# Variants of a minibinder against a RelE/ParE family toxin

The target is a bacterial type II toxin-antitoxin system RelE/ParE family toxin.

Target sequence: MIGANKLPSGKSPIEDFLDSLSSKEAQKLTWVLSLIEEMETVSTKFYKQLSNCDGIIEVRAQIGKNNFRLLGFEDKGTFVVLTNGFKKKNQKVPKSEINLAQQRKTEYLSRGENHE

Starting binder sequence: MKINAKLSGRNLRFLQVAREIRDKAKEVYKEARKNLGVEEEIKKAVKVAKEQAEKAPQYLDEEGIELLIEFLRSQ

Structure prediction before any mutation:
């Protein structure tokens, strides 16, 4: 299962990110989510664990020349919590986005789970 | 993999529509498996998904079709 992380303030960063996108972009990302949520394994073209990033995963999608990433982490087996999203501007995932995902992972886990 | 997304408004509608198209493609694929080879079953399911996504063709660009095929093969 893929869930959107909510900050202590009640904000959903993934919802805010999707709201910032065109309809075409948001539709593509929700298409990718709708498929991978029903899959046990997903090819690295669409879903990958980032090396040496403390269990941060990325969901990957491309629309034309634009590359999109949704970062998150796996919680209790097949449940995935998404923490932040961005449009990738260069070859590497920005360290700031990885740091943000790690911070939100720690914050989420400190609050406990809704699906233990 | 499970998604518990707290989406609202247009993004929730987009996700729900995507799920409906996905589910219809899966249904077509499962029915076709009774009588056809896997590749023909996939082609038929993809064709139906494209028809269902007529008003939102960006669901089924080249990459979106590729992921749909990967999904169907996993079923």
């Amino acid at each position: 299962m893929i869930g959107a992380n909510k900050l202590p303030s009640g904000k959903s960063p993934i919802e805010d990110f999707l709201d910032s996108l065109s309809s075409k972009e948001a539709q593509k990302l929700t298409w990718v989510l709708s498929l991978i949520e029903e899959m046990e394994t997903v090819s690295t073209k669409f879903y990958k664990q980032l090396s040496n990033c403390d269990g941060i995963i990325e969901v990957r999608a491309q629309i034309g020349k634009n590359n999109f990433r949704l970062l998150g982490f796996e919680d209790k087996g097949t449940f995935v919590v998404l923490t932040n999203g961005f449009k990738k501007k260069n070859q590497k995932v920005p360290k700031s986005e990885i740091n943000l995902a790690q911070q939100r992972k720690t914050e989420y886990l400190s609050r406990g789970e809704n699906h233990e | 993999m499970k998604i518990n997304a707290k989406l609202s408004g247009r993004n929730l509608r987009f996700l729900q529509v995507a799920r409906e198209i996905r589910d219809k493609a899966k249904e077509v694929y499962k029915e076709a498996r009774k009588n056809l080879g896997v590749e023909e079953e996939i082609k038929k399911a993809v064709k139906v998904a494209k028809e269902q996504a007529e008003k939102a063709p960006q669901y089924l660009d080249e990459e979106g079709i590729e992921l749909l095929i990967e999904f169907l093969r996993s079923q």

All structures and binding outcomes here are computer predictions, not measurements.

## 1. N11S

In the binder's first helix, N11 rests against target L18 and hydrogen-bonds to target D19. Is N11S predicted to help binding, hurt it, or be neutral?

Neutral, so the starting design remains the current lead. Serine keeps both contacts, although binder R10 loses its hydrogen bond to target S23. A smaller polar side chain apparently does the same job as asparagine.

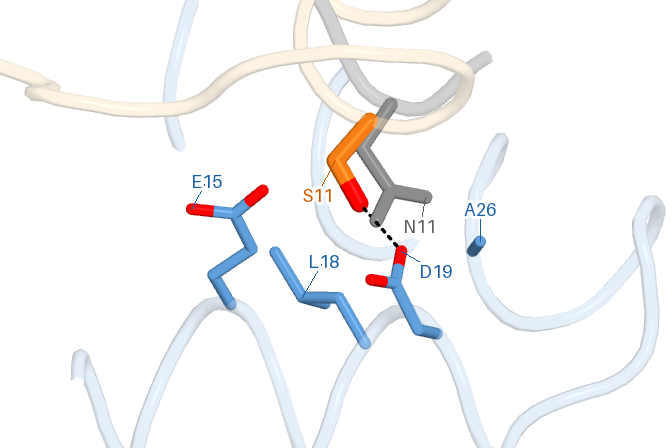
N11S beside target E15, L18, D19 and A26, with the old side chain gray, the new one orange and target residues blue. Throughout, dashed lines are the polar contacts of just the one model drawn; the text follows the consensus of the predictions, so the two can differ.

## 2. N4D

N4, in the binder's opening loop, touches target M1 and shares a backbone hydrogen bond with target I2. Can N4D be regarded as beneficial for predicted engagement of the target?

No, it is inconsequential. Aspartate finds no steady partner, while binder M1 gains contact with target M1 and loses its backbone bond to target M39. These attachments of the loop seem to contribute little.

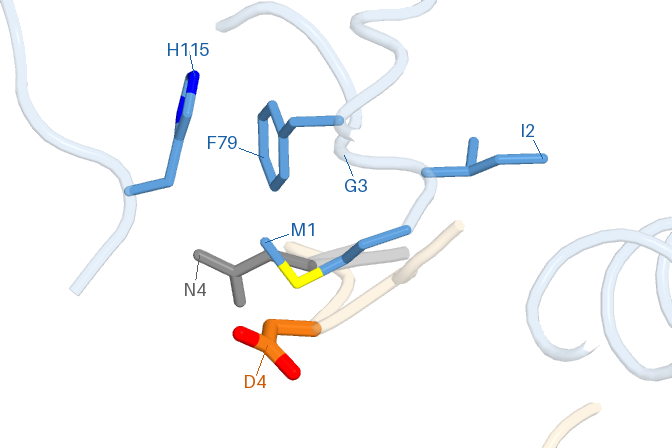
N4D with target M1, I2, G3 and F79.

## 3. E63Y

E63, in the binder's third helix, forms a salt bridge with target K28, touches target F46, A61 and Q62, and hydrogen-bonds to the Q62 backbone. Is E63Y a good idea or a bad idea for binding?

Neither, really: predicted binding holds steady. Tyrosine keeps the same neighbors, adds target K45, and now hydrogen-bonds to the backbone of target K45 and R60. Binder E70 also reaches target F46. The new contacts may offset the lost salt bridge.

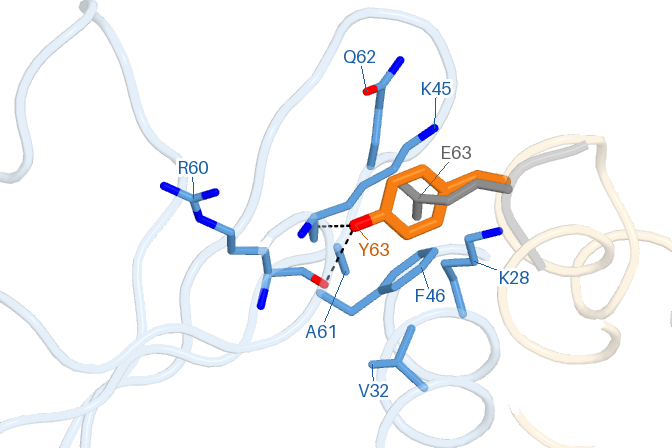
E63Y among target K28, K45, F46, R60, A61 and Q62.

## 4. M1Y

Binder M1 lies against target I2, I36, E37, Y47 and V80, with a backbone hydrogen bond to target M39. Does the M1Y variant show enhanced predicted affinity over the current lead?

No, it is comparable. Tyrosine retains the backbone bond and the contacts with target I36, Y47 and V80, exchanging I2 and E37 for E40 and V42. This largely nonpolar patch appears to accept a ring as readily as a flexible chain.

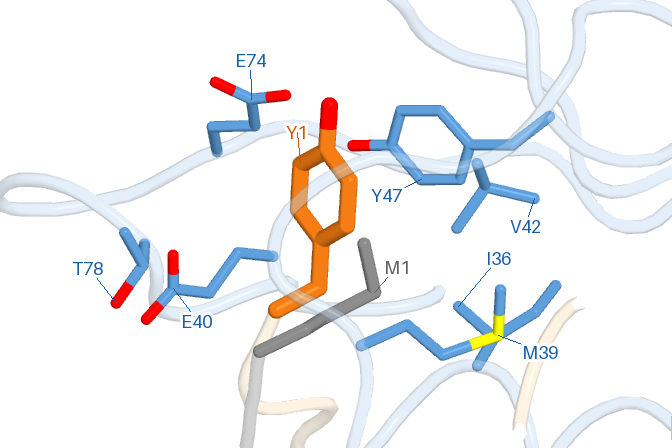
M1Y with target I36, M39, E40, V42 and Y47.

## 5. M1P

The current lead still has methionine at its first position, covering the patch around target I36, Y47 and V80. Should M1P be expected to help, hurt, or be neutral?

Neutral, in the prediction. Proline leaves the patch and only grazes target T78. Since even this loss is tolerated, the binder's first residue is probably not an essential anchor.

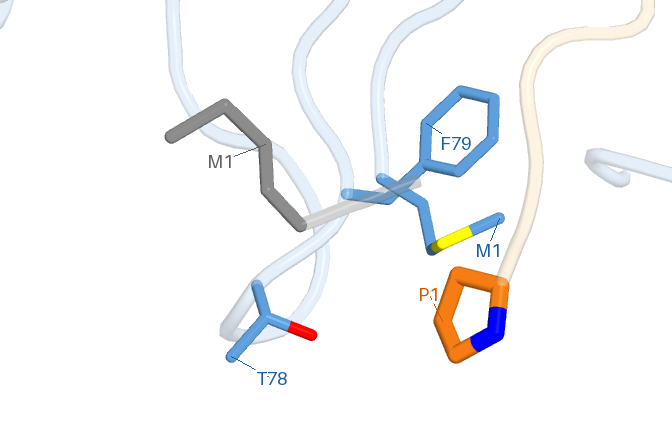
M1P near target M1, T78 and F79, with the old binder laid onto the new pose.

## 6. N4P

Binder N4 sits beside target M1 and pairs its backbone with target I2. Can N4P be considered beneficial for engaging the target?

No, its predicted effect is inconsequential. Proline, which has no backbone NH to donate, gives up the pairing and meets target G3. Binder M1 picks up target M1 but loses target Y47 and its bond to target M39. As with N4D, the loop seems able to rearrange at little cost.

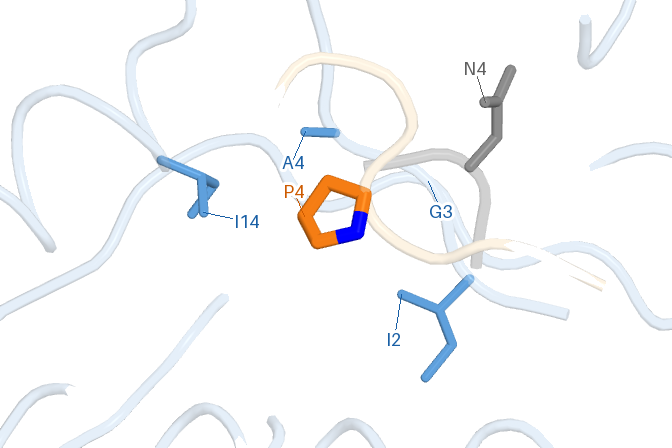
N4P near target I2, G3, A4 and I14, with the old binder laid onto the new pose.

## 7. E63D

Binder E63 reaches target K28 with its charge and the backbone of target Q62 with a hydrogen bond. Is shortening it through E63D a good or a bad idea?

Neither, as modelled binding stays level. Aspartate only brushes target K28, K45, F46 and Q62, and binder L7 loses contact with target E15. Together with E63Y, this suggests that the salt bridge is dispensable even without new contacts to replace it.

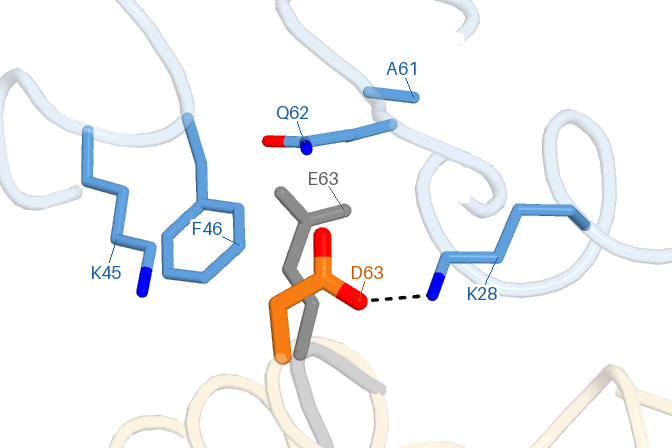
E63D with target K28, K45, F46, A61 and Q62.

## 8. L15Y

L15, in the binder's first helix, leans on T30 and S34 of a target helix. Does L15Y show higher computed affinity than the current lead?

No, the two are comparable. Tyrosine keeps those partners, extends to target M1, L33 and E37, and hydrogen-bonds to E37, while binder E63 loses target A61. The wider footprint brings no clear gain, perhaps because the new hydrogen bond merely replaces bonds to water.

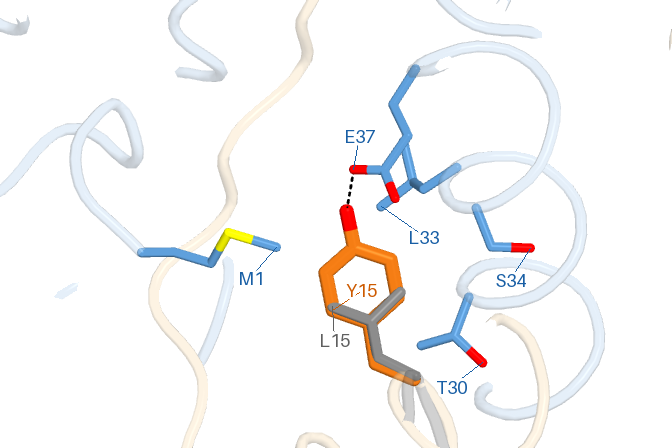
L15Y with target M1, T30, L33, S34 and E37.

## 9. P57K

P57 lies in the loop before the binder's third helix and has no steady target contact. Does P57K help predicted binding, hurt it, or leave it unchanged?

It helps by a large margin, and this variant becomes the current lead. The backbone of K57 hydrogen-bonds to target Q27. Binder Q58 gains a bond to the Q27 backbone, and the backbone of binder Y59 bonds to Q27 as well. Y59 also leaves target W31 and takes over the contact with target K24 from Q58.

Proline restricts backbone shape, so its removal probably lets the loop settle around target Q27. The lysine forms no salt bridge, which points toward backbone freedom more than charge, though one substitution cannot separate the two.

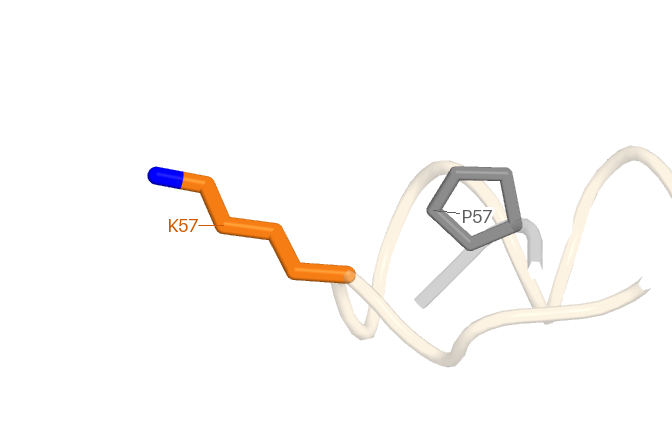
P57K, with the old binder laid onto the new pose and no target residue close enough to draw.

## 10. K44E

K44, in the binder's second helix, makes no lasting contact with the target. With P57K in place, can K44E be regarded as beneficial for predicted engagement?

No, it is inconsequential, and lysine stays. Glutamate has no target partner either, so the reversed charge is probably too remote to matter.

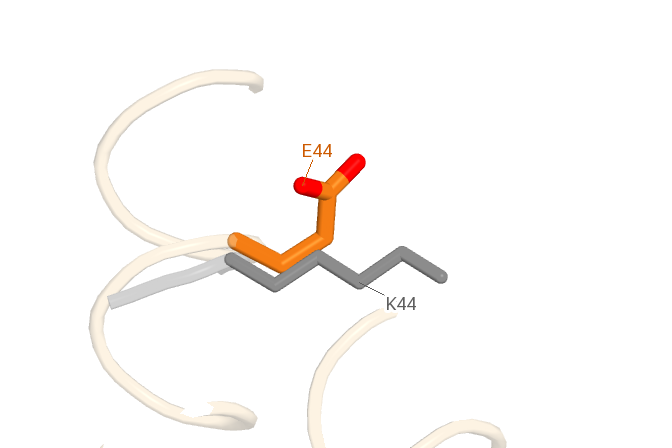
K44E, with no target residue near enough to show.

## 11. L67W

L67, in the binder's third helix, nestles among the hydrophobic target residues V32, L35, I36, M39 and F46. Is L67W a good idea or a bad idea for binding?

A bad idea: predicted binding drops, and leucine stays. Tryptophan reaches target V42 and V59 but gives up L35 and M39. Nearby, binder D61 no longer lies against target K28, and binder E63 loses target K45 and F46 while gaining A61. Binder E70 gains target F46. The bulky ring likely fits this hollow less well and disturbs its neighbors.

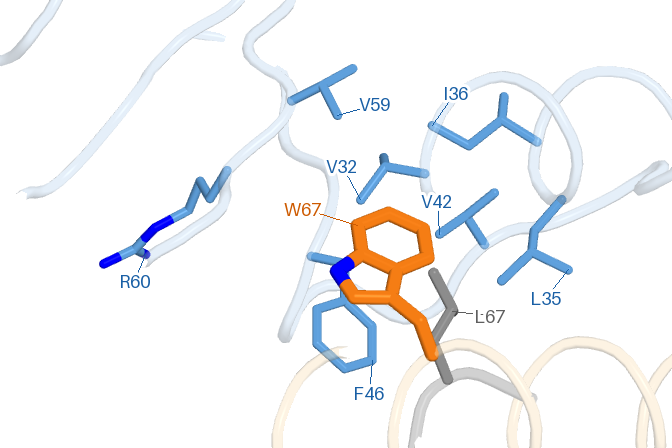
L67W among target V32, L35, I36, V42, F46 and V59.

## 12. E41A

E41, in the binder's second helix, has no steady partner on the target. Does the E41A variant show enhanced predicted affinity over the current lead?

Yes, it is enhanced, and the current lead now carries both P57K and E41A. Alanine makes no steady target contact either, and binder L7 loses its contact with target E15, so the contacts do not explain the gain. Alanine may stabilize the helix or relieve repulsion among neighboring binder glutamates, but that is conjecture.

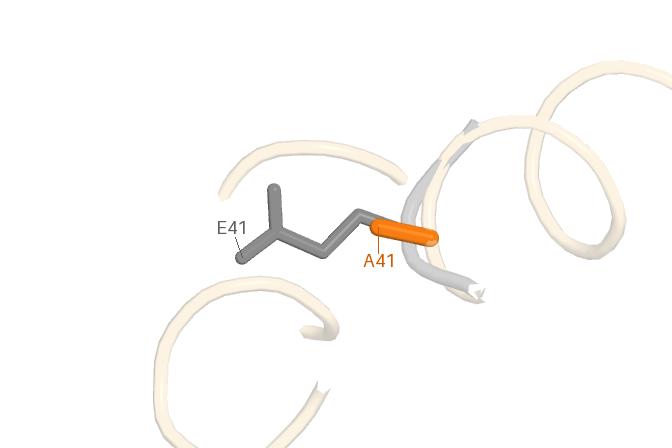
E41A, with no target residue within drawing distance.

## 13. R22V

R22, in the binder's first helix, forms a salt bridge with target E37, hydrogen-bonds to the backbone of target S34, and lies along target L35 and E38. Is R22V predicted to be helpful, harmful, or neutral?

Neutral. Valine loses the polar bonds and the E38 contact but sits against target W31 and L35. Hydrophobic contact plausibly makes up for what arginine supplies.

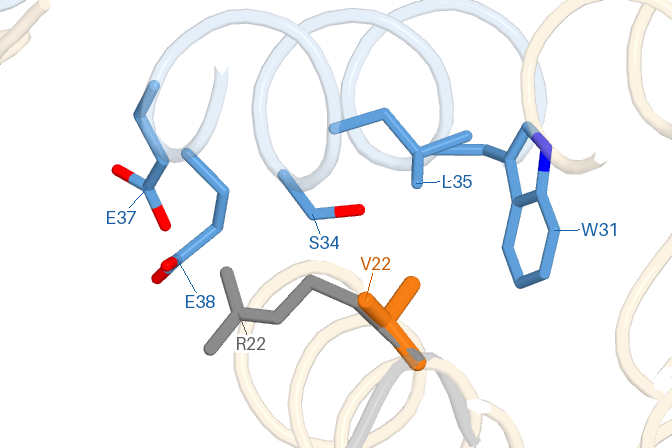
R22V with target W31, S34, L35, E37 and E38.

## 14. E70N

E70, in the binder's third helix, touches target M39 and hydrogen-bonds to both the side chain and backbone of target S43. Can E70N be counted as beneficial for engaging the target?

No, the computed difference is inconsequential. The shorter asparagine only skims target M39, S43 and F46, and binder I3 loses target L33. The bonds to this target loop may be worth little because water competes for the same groups.

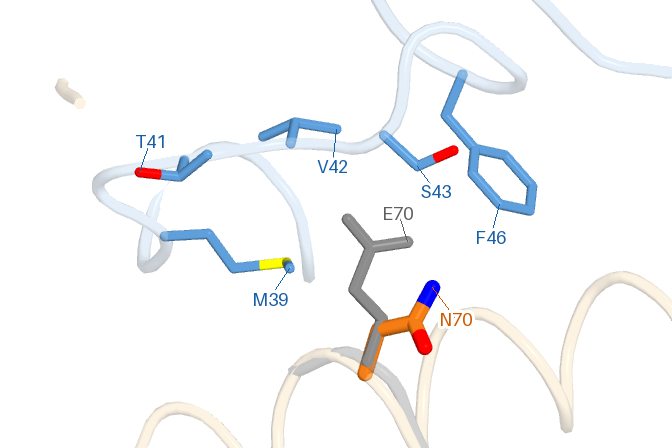
E70N near target M39, T41, V42, S43 and F46.

## 15. R19Y

R19, in the binder's first helix, makes a salt bridge with target E37. Is R19Y a good or a bad idea for binding?

Neither: predicted affinity stays about the same. Tyrosine hydrogen-bonds to target E37 and rests on target S34, while binder R22 loses target E38. Either the new contacts compensate or the salt bridge adds little to begin with.

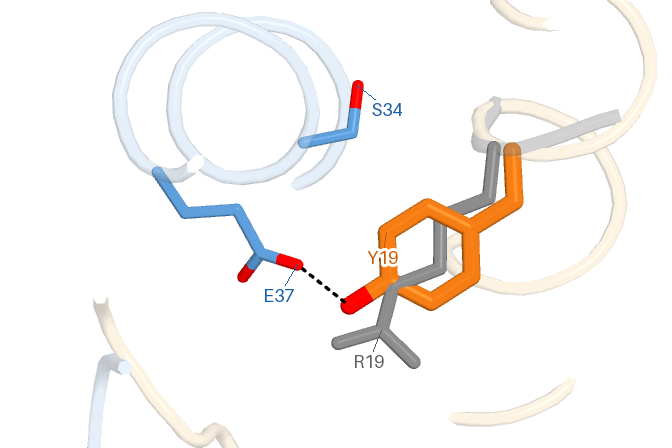
R19Y beside target S34 and E37.

## 16. R19A

Binder R19 still pairs with target E37 in the current lead. Does trimming it through R19A enhance modelled affinity?

No, the result is comparable. Alanine makes only glancing contact with target S34, and binder Q58 gains contact with target W31. With tyrosine and alanine both tolerated, this salt bridge looks dispensable, possibly because binder R22 also pairs with target E37.

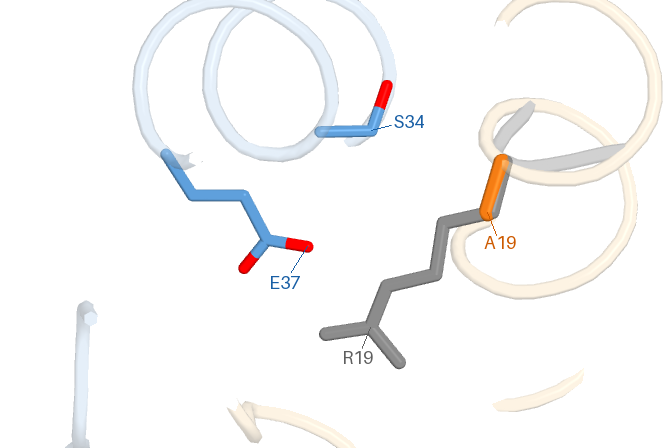
R19A beside target S34 and E37.

## 17. K2Y

In the current lead, K2 of the opening loop holds target T78 through a hydrogen bond between their backbones. Does K2Y help, hurt, or prove neutral in the prediction?

It is neutral. Tyrosine keeps that bond, adds a backbone bond to target V80, and lies against target M1 and F79. Extra contact at this end of the binder again seems to count for little.

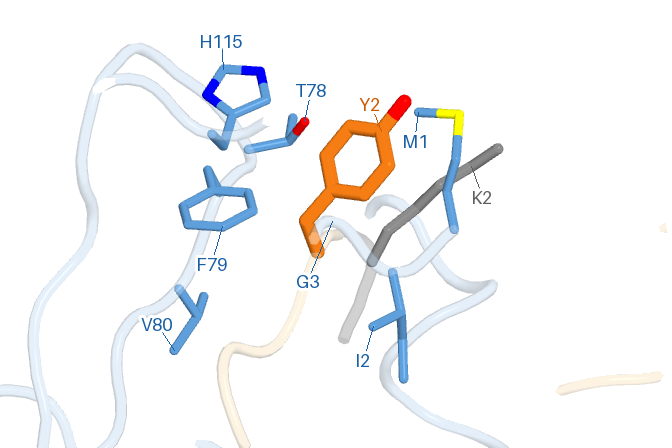
K2Y with target M1, I2, T78, F79 and V80.

## 18. K2W

Binder K2 remains attached to target T78 by its backbone alone. Can K2W be regarded as beneficial for predicted engagement?

No, it is inconsequential. Tryptophan meets target F79 but loses the bond to T78, and binder I3 loses target L33. The two aromatic replacements make different contacts with the same result, suggesting a permissive position.

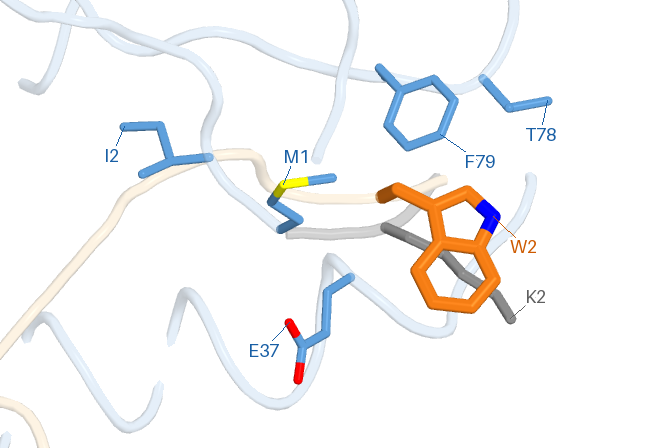
K2W with target M1, I2, E37, T78 and F79.

## What this target wants from a binder

The best design overall carries P57K and E41A, and its predicted binding is far better than that of the start.

Final binder sequence: MKINAKLSGRNLRFLQVAREIRDKAKEVYKEARKNLGVEEAIKKAVKVAKEQAEKAKQYLDEEGIELLIEFLRSQ

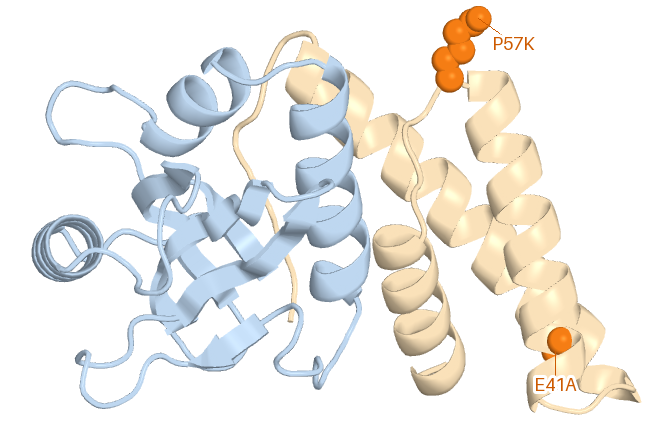
The final complex, with the target pale blue, the binder pale orange and the side chains changed by P57K and E41A as orange spheres.

The predictions favor a binder that lays hydrophobic side chains along the target helix containing Q27, W31 and L35. Binder F14 and L15 meet target T30, binder A18, I21, L60 and L68 surround target W31, and binder L67 and F71 cover target L35 and M39. Of these positions, only 15 and 67 are varied, so the importance of the others is inferred from the structure. Position 15 accepts leucine or tyrosine, whereas position 67 favors leucine, and tryptophan is best avoided there.

The predictions most strongly favor lysine over proline at binder position 57, probably because residues 57 to 59 can then hydrogen-bond around target Q27. They also favor alanine over glutamate at binder position 41, away from the interface.

Binder positions 1, 2, 4, 11, 19, 22, 44, 63 and 70 tolerate the mutations tried, each made singly. Adding aromatic contact or removing an individual salt bridge among them leaves predicted binding about the same, so a larger footprint alone is a poor reason to keep a mutation.